User: How does a binder grip a site where greasy side chains lie among charged ones on exposed beta strands? The target is a bacterial UPF0033 domain-containing protein, and the binder is a nanobody.

Target: MAECFIDVLGDICPIPNLKVQAALKQINPGDRIVLVTDHSCTVTTLKEDMSRKRMVMEVEELDHGIWKIIIHKPV

Starting nanobody: QLQLVESGGGLVQAGGSMRLSCAASGFLDTDIMGWHRQAPGKQRELVAKITDDDTYYDDSVKGRFTISRDNTKNTVYLQMNSLKVEDTAVYYCAAIRSAGNDMNLYWGQGTQVTVSS

Folding the sequences together gives this model.
């Protein structure tokens, strides 16, 4: 299982979503994407996107207004 | 032990310049380093960040602020030029260590920057 780290601090929607979509095409089944964002719209829109794809997504608020997001690519 | 210590803040007149320093003990060249600020009554916001490949600046500081990193001293700098009253805030050094399952966000104690008109 490998991790793909994406730094999207400062990026506004939809840039983080596009980076996640590109990374999903590049990583292997069973790998995961880890990203950090300072924009709540990124959390909301990624939740919607991942739900439609039936993908597991975890969110942890590291501090007020900064979120760590983990997306698991299905095996 | 991972530690961030800011210095360089103080009082400056509008139009002036100031350089902030952040001694980043125990952080690697590949860690993401940055500066955030919190103005009175506002949320903390990202000002600038530096990675091993690139830099980022908030639109409000582009062309006026420069982030740089001296890896031989484990120090990150924020050069602030053409300062405005709206730049008044507590400035925090921040680091993100992306090591497997233990990715964490680290903060310094902050340094006050006050810009008077």
């Amino acid at each position: 299982m490998a991790e793909c780290f994406i730094d999207v601090l400062g990026d506004i929607c939809p840039i983080p979503n596009l980076k996640v979509q590109a990374a999903l095409k590049q990583i292997n089944p069973g790998d995961r994407i880890v990203l950090v964002t300072d924009h709540s719209c990124t959390v909301t829109t990624l939740k919607e996107d991942m739900s439609r794809k039936r993908m597991v997504m975890e969110v942890e608020e590291l501090d007020h207004g900064i979120w760590k997001i983990i997306i698991h690519k299905p095996v | 032990q991972l530690q961030l210590v800011e210095s360089g803040g103080g009082l400056v007149q509008a139009g002036g310049s100031m350089r902030l320093s952040c001694a980043a003990s125990g952080f690697l060249d590949t860690d993401i380093m940055g500066w955030h600020r919190q103005a009175p009554g506002k949320q903390r916001e990202l000002v600038a960040k530096i990675t091993d490949d690139d830099t980022y600046y908030d639109d409000s500081v582009k062309g006026r602020f420069t982030i740089s990193r001296d890896n031989t001293k484990n120090t990150v700098y924020l050069q602030m030029n053409s300062l405005k009253v709206e730049d008044t805030a507590v400035y925090y050094c921040a680091a993100i260590r992306s090591a497997g399952n233990d990715m964490n966000l680290y903060w310094g104690q902050g340094t006050q920057v006050t810009v008077s008109s």

Expert: In general, it must cover the nonpolar surface while leaving charges with water or a partner. Every structure and outcome here is predicted, and none is measured. Numbering runs sequentially along each chain, not by an antibody scheme.

User: What would you expect from Lys49Phe in the binder's CDR2?

Expert: Expect weaker binding than the start. Lys49 forms a salt bridge with target Asp7 and a hydrogen bond to the backbone of target Leu9, packing against both. Phenylalanine can make neither polar link, and the variant has no reliable docking position.

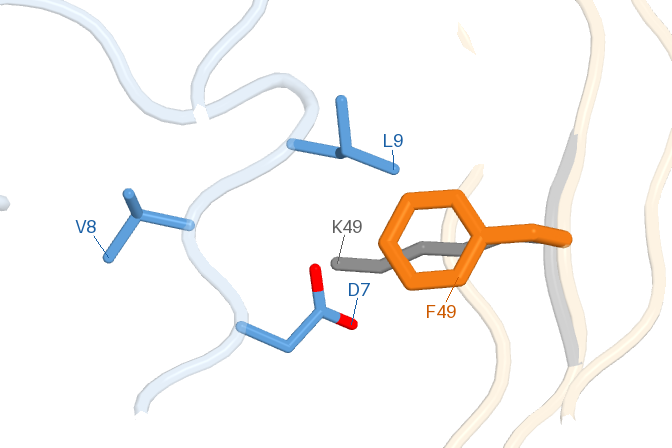
Lys49Phe overlaid on the earlier pose near target Asp7 and Leu9, with the old side chain gray, the new one orange and target residues blue. In every panel, a dashed line is a polar contact in that particular model; the text counts only contacts that most of the models share.

User: Does Asn101Trp, in CDR3, make a better or a worse binder?

Expert: A worse one, by prediction. Asn101 hydrogen-bonds to target Arg32, whereas with tryptophan no clear binding mode emerges. The large ring may be hard to accommodate there.

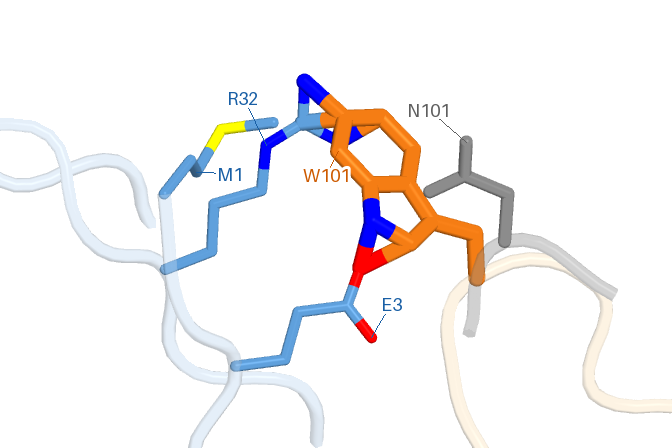
Asn101Trp beside target Met1, Glu3 and Arg32.

User: Does Lys49Asp improve on the best design so far?

Expert: No, predicted binding declines. Aspartate puts a negative charge where lysine pairs with target Asp7, plausibly turning attraction into repulsion, though the new complex is too uncertain to show it.

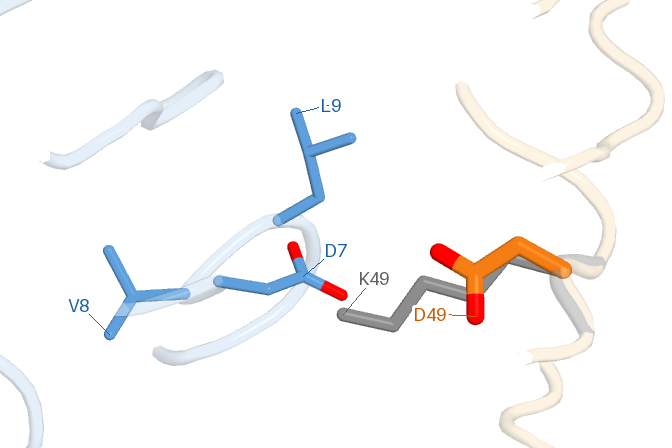
Lys49Asp overlaid on the earlier pose near target Asp7 and Leu9.

User: How do Ile96Trp and Asn101Gln, both in CDR3, change affinity?

Expert: They probably lower it, according to the prediction. Ile96 rests against target Leu9 and Val36, where tryptophan may be too bulky, and glutamine lengthens the side chain that reaches target Arg32. The variant's placement is unresolved, and neither mutation can be blamed individually.

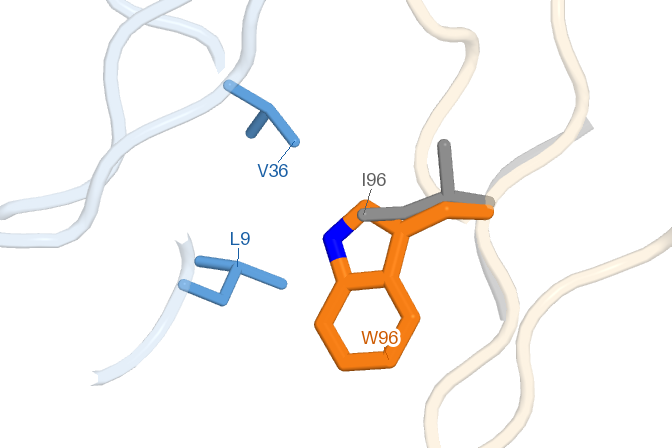
Ile96Trp overlaid on the earlier pose near target Leu9 and Val36.

User: Describe the change in predicted affinity from Ser98Tyr with Leu105Tyr.

Expert: Predicted affinity falls. In CDR3, Ser98 lies against target Phe5, and Leu105 against target Leu62 and Ile66. The two tyrosines yield no dependable complex. Crowding is possible, but this trial cannot say at which position.

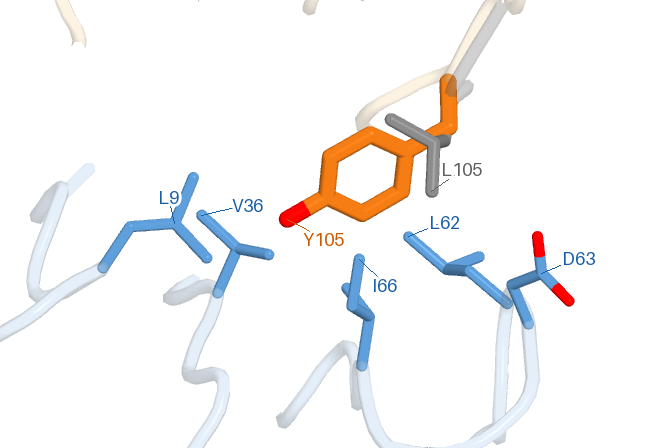
Leu105Tyr overlaid on the earlier pose near target Leu62, Asp63 and Ile66.

User: What would you expect from Ile32Leu with Met103Tyr?

Expert: Expect weaker binding, most likely. Ile32 in CDR1 touches target Phe5 and Asp7, while Met103 in CDR3 meets target Phe5, Val34 and Lys68. Moving a branch or replacing a flexible chain with a ring could each spoil the fit, and the pair leaves the docking uncertain.

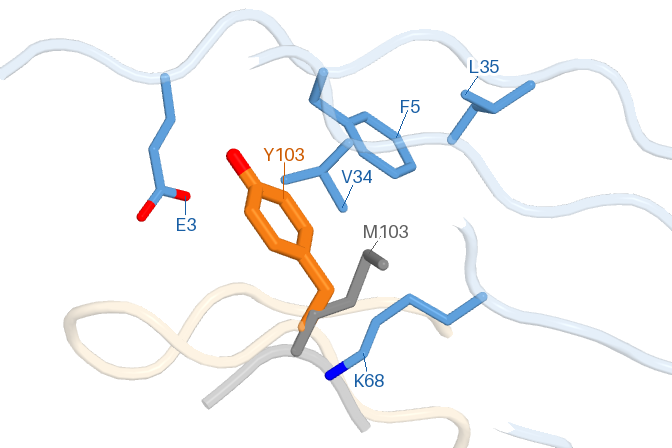
Met103Tyr beside target Phe5, Val34 and Lys68.

User: Is the binder better or worse with Met103Phe alone?

Expert: It is predicted to be worse. Methionine's contacts with target Phe5, Val34 and Lys68 give way to an ill-defined complex. Phenylalanine is also hydrophobic, so its bulk or rigidity is the likelier problem.

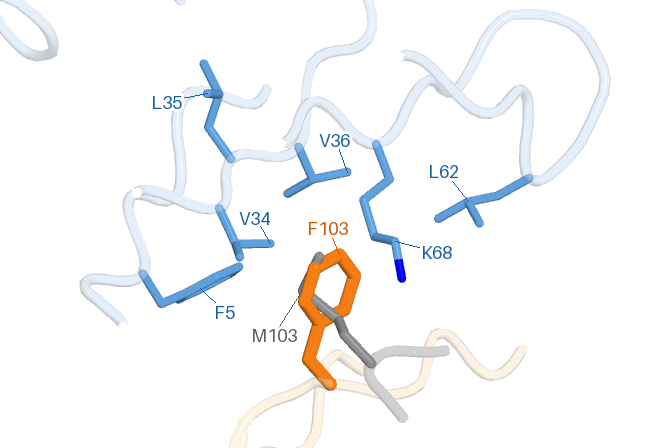
Met103Phe beside target Phe5, Val34, Val36 and Lys68.

User: Does the Lys49His version bind better?

Expert: No, computed binding declines. Histidine is shorter than lysine and mostly neutral, so it probably cannot maintain the salt bridge to target Asp7. No trustworthy arrangement replaces the old one.

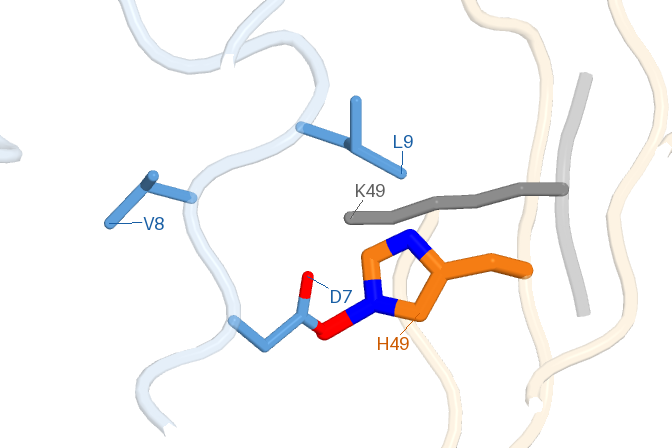
Lys49His beside target Asp7, Val8 and Leu9.

User: How does Lys49Ile change affinity?

Expert: It is expected to lower it. Isoleucine offers hydrocarbon for packing, but its side chain cannot bond to target Asp7 or the Leu9 backbone. The binder again lacks a convincing placement, suggesting that packing alone is insufficient here.

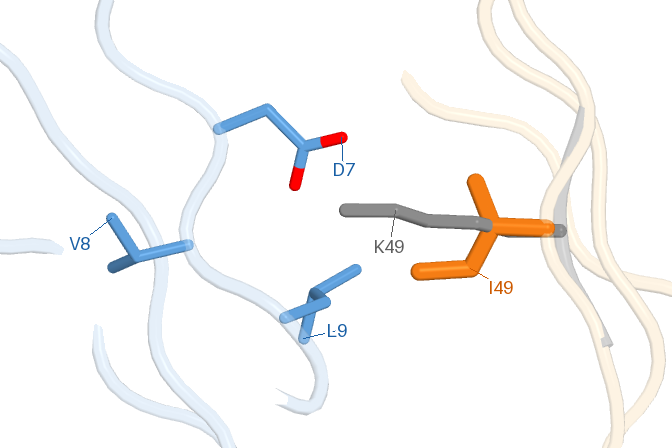
Lys49Ile overlaid on the earlier pose near target Asp7 and Leu9.

User: Describe the effect of Gly100Lys, in CDR3.

Expert: Predicted affinity falls. Gly100 only grazes target Glu3, and although lysine could in principle pair with that acid, no well-defined complex appears. The contacts do not explain this result; the loop may need glycine's flexibility.

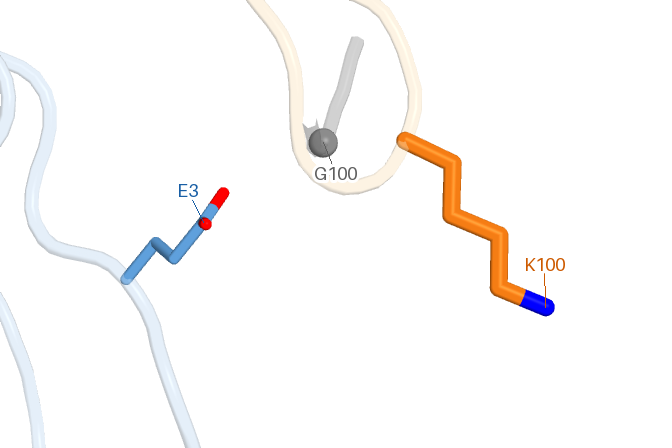
Gly100Lys beside target Glu3.

User: What would you expect from Lys49Thr with Tyr56His?

Expert: Expect weaker binding, so the start remains the best design so far. Tyr56 in CDR2 leans on target Gly10 and hydrogen-bonds to its backbone, next to Lys49's links to target Asp7 and Leu9. Both replacements are shorter and may fall out of reach, but the docking is unclear and their effects cannot be separated.

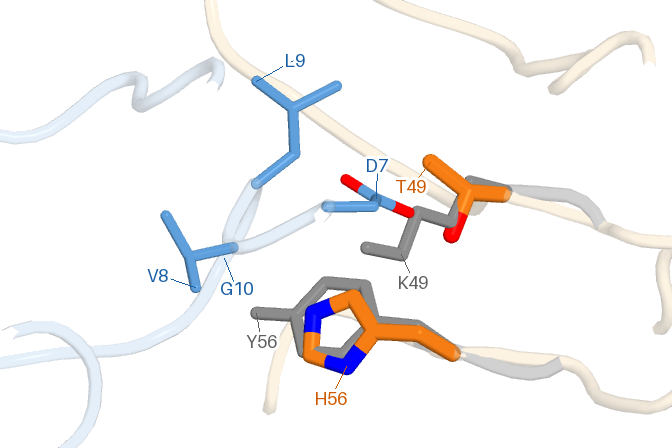
Lys49Thr and Tyr56His overlaid on the earlier pose near target Asp7, Leu9 and Gly10.

User: Does Asn101Ile make a better or a worse binder?

Expert: A better one, by prediction, and the mutation is carried forward. Asparagine's hydrogen bond to target Arg32 gives way to packing against target Glu3, Arg32 and Ile70, with backbone hydrogen bonds to target Glu3 and Lys68. Binder Met103 also gains a backbone hydrogen bond to that lysine. Unlike tryptophan, isoleucine is compact and branched at its beta carbon, which may favor an extended backbone lying along the target's strands.

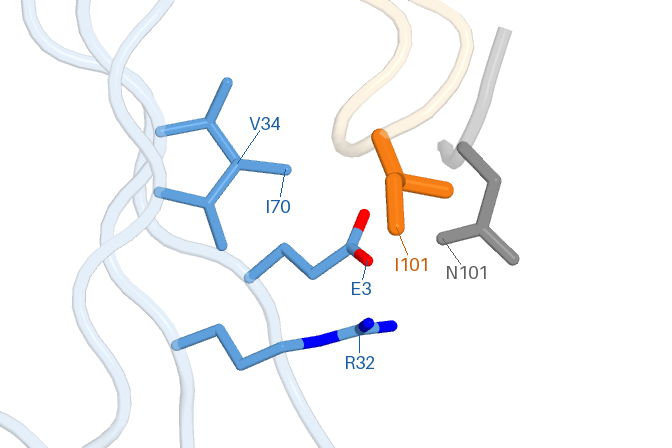
Asn101Ile beside target Glu3, Arg32, Val34 and Ile70.

User: Does adding Leu105Tyr improve on that design?

Expert: No, predicted binding declines sharply. Leucine fits against target Leu62 and Ile66, while tyrosine leaves no credible bound arrangement. With the mutation now isolated, a larger ring with a polar tip appears ill-suited to this nonpolar patch.

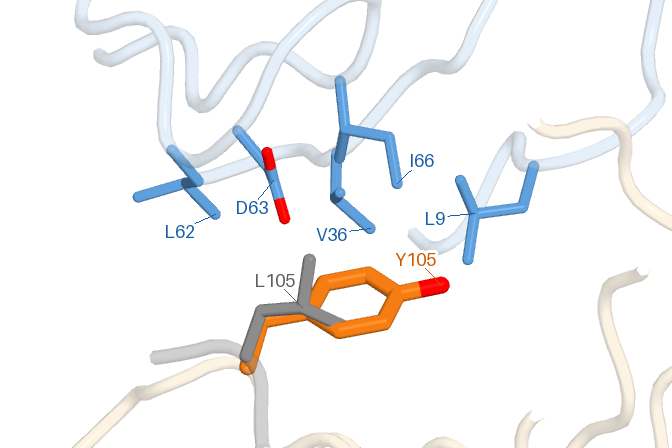
Leu105Tyr overlaid on the earlier pose near target Leu62, Asp63 and Ile66.

User: How does Thr51Ser, in CDR2, change affinity?

Expert: It probably leaves predicted affinity about unchanged, and it is not kept. Thr51 merely brushes target Asp7, and serine makes no lasting contact, so the missing methyl group seems to matter little. Binder Ile96 also loses its contact with target Leu9, at no evident cost.

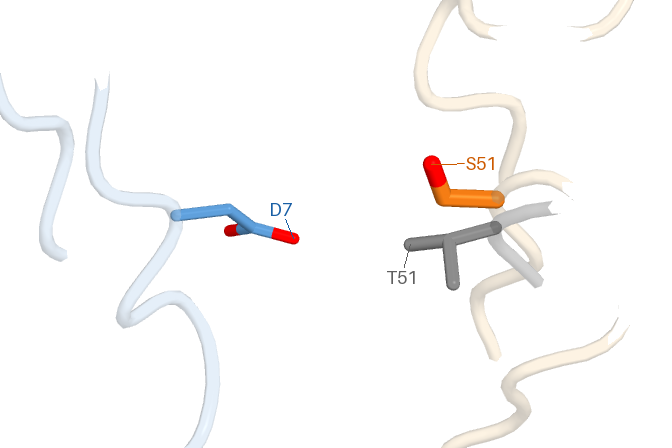
Thr51Ser beside target Asp7.

User: Describe the change in predicted affinity from Met103Val.

Expert: Predicted affinity rises greatly, making this the best design so far. Methionine here touches target Phe5, Val36 and Lys68. Valine keeps the last two and adds target Leu62, but lacks the backbone hydrogen bond to target Lys68. Binder Leu105 gains contact with target Asp63.

Other losses are binder Gln43's contact with target His64, binder Ile96's with target Val36, and binder Ile101's backbone bond to target Glu3. The contacts alone therefore do not explain so large a gain. Taken with the aromatic variants, it suggests that a short, branched side chain seats better here.

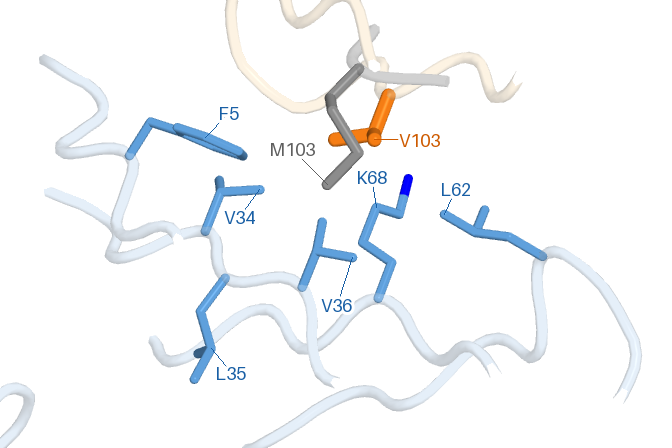
Met103Val beside target Phe5, Val36, Leu62 and Lys68.

User: What would you expect from Met33Val with Ser98Arg?

Expert: Expect stronger binding, probably, and both are carried forward. Binder position 33, in CDR1, has no persistent target contact before or after. Arg98 lies against target Phe5 as serine does, and may offer that ring more surface or a favorable positive charge. Val33 could act within the nanobody, however, so the credit belongs to the pair.

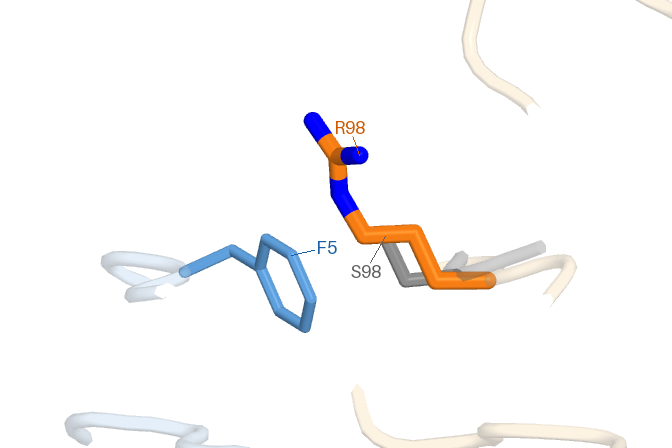
Ser98Arg beside target Phe5.

User: Is that binder better or worse with Arg98Gly?

Expert: Far worse, by prediction, so arginine stays. Glycine gives up the contact with target Phe5, and binder Ile101, Val103 and Trp107 lose their packing against target Val34, Leu62 and Ile66, respectively. Ile101 does regain its backbone bond to target Glu3. A side chain at position 98 seems to help seat the whole loop, though this does not establish that arginine beats serine.

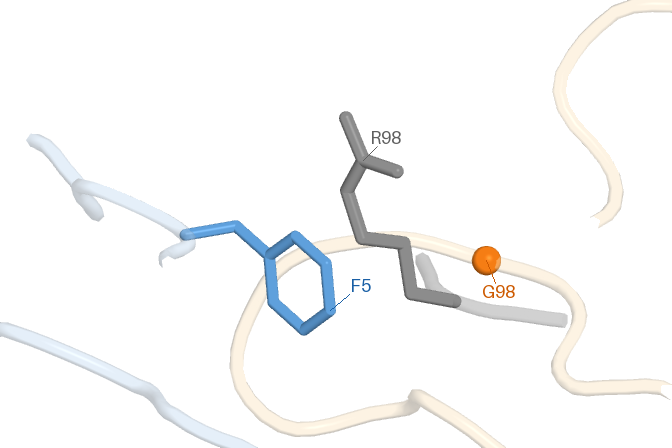
Arg98Gly beside target Phe5.

User: Does Ile101Thr improve on the best design so far?

Expert: No, predicted binding is on a par, and isoleucine stays. Threonine preserves the packing against target Glu3, Arg32, Val34 and Ile70, and the backbone hydrogen bond to target Lys68. Both residues are beta-branched, suggesting that shape matters more here than greasiness.

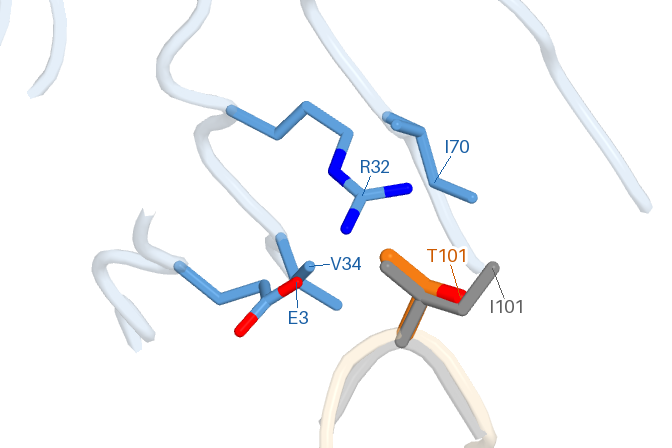
Ile101Thr beside target Glu3, Arg32, Val34 and Ile70.

User: Which design ranks best overall?

Expert: The one carrying Met33Val, Ser98Arg, Asn101Ile and Met103Val. Its predicted binding is far better than the start's, and its interface is modelled with confidence.

Its sequence: QLQLVESGGGLVQAGGSMRLSCAASGFLDTDIVGWHRQAPGKQRELVAKITDDDTYYDDSVKGRFTISRDNTKNTVYLQMNSLKVEDTAVYYCAAIRRAGIDVNLYWGQGTQVTVSS

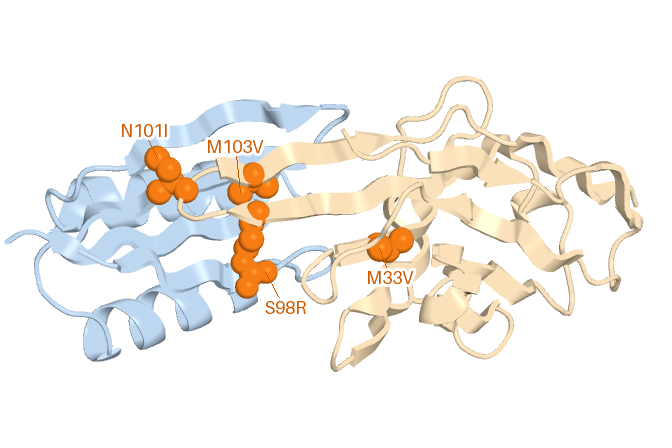
The whole final complex, with the target pale blue, the binder pale orange and side chains that differ from the start as orange spheres.

User: What does this target want from a binder?

Expert: The predictions favor compact side chains across the strands, flanked by polar anchors. In CDR3, that means isoleucine or threonine at 101, valine at 103 against target Val36, Leu62 and Lys68, and leucine at 105 against target Ile66. Position 98 needs a side chain on target Phe5, with arginine well ahead of glycine.

The best-supported anchor is binder Lys49, which links to target Asp7 and the Leu9 backbone. On the other flank, framework Arg44 and Trp107 hydrogen-bond to target His64 and Asp63, respectively, though neither is varied. Binder Ile32, Leu46, Tyr56 and Ile96 add packing along the target stretch from Phe5 to Gly10, but no trial isolates them.

The predictions disfavor replacing Lys49, putting lysine at 100 or glycine at 98, and introducing aromatic bulk at 101, 103 or 105.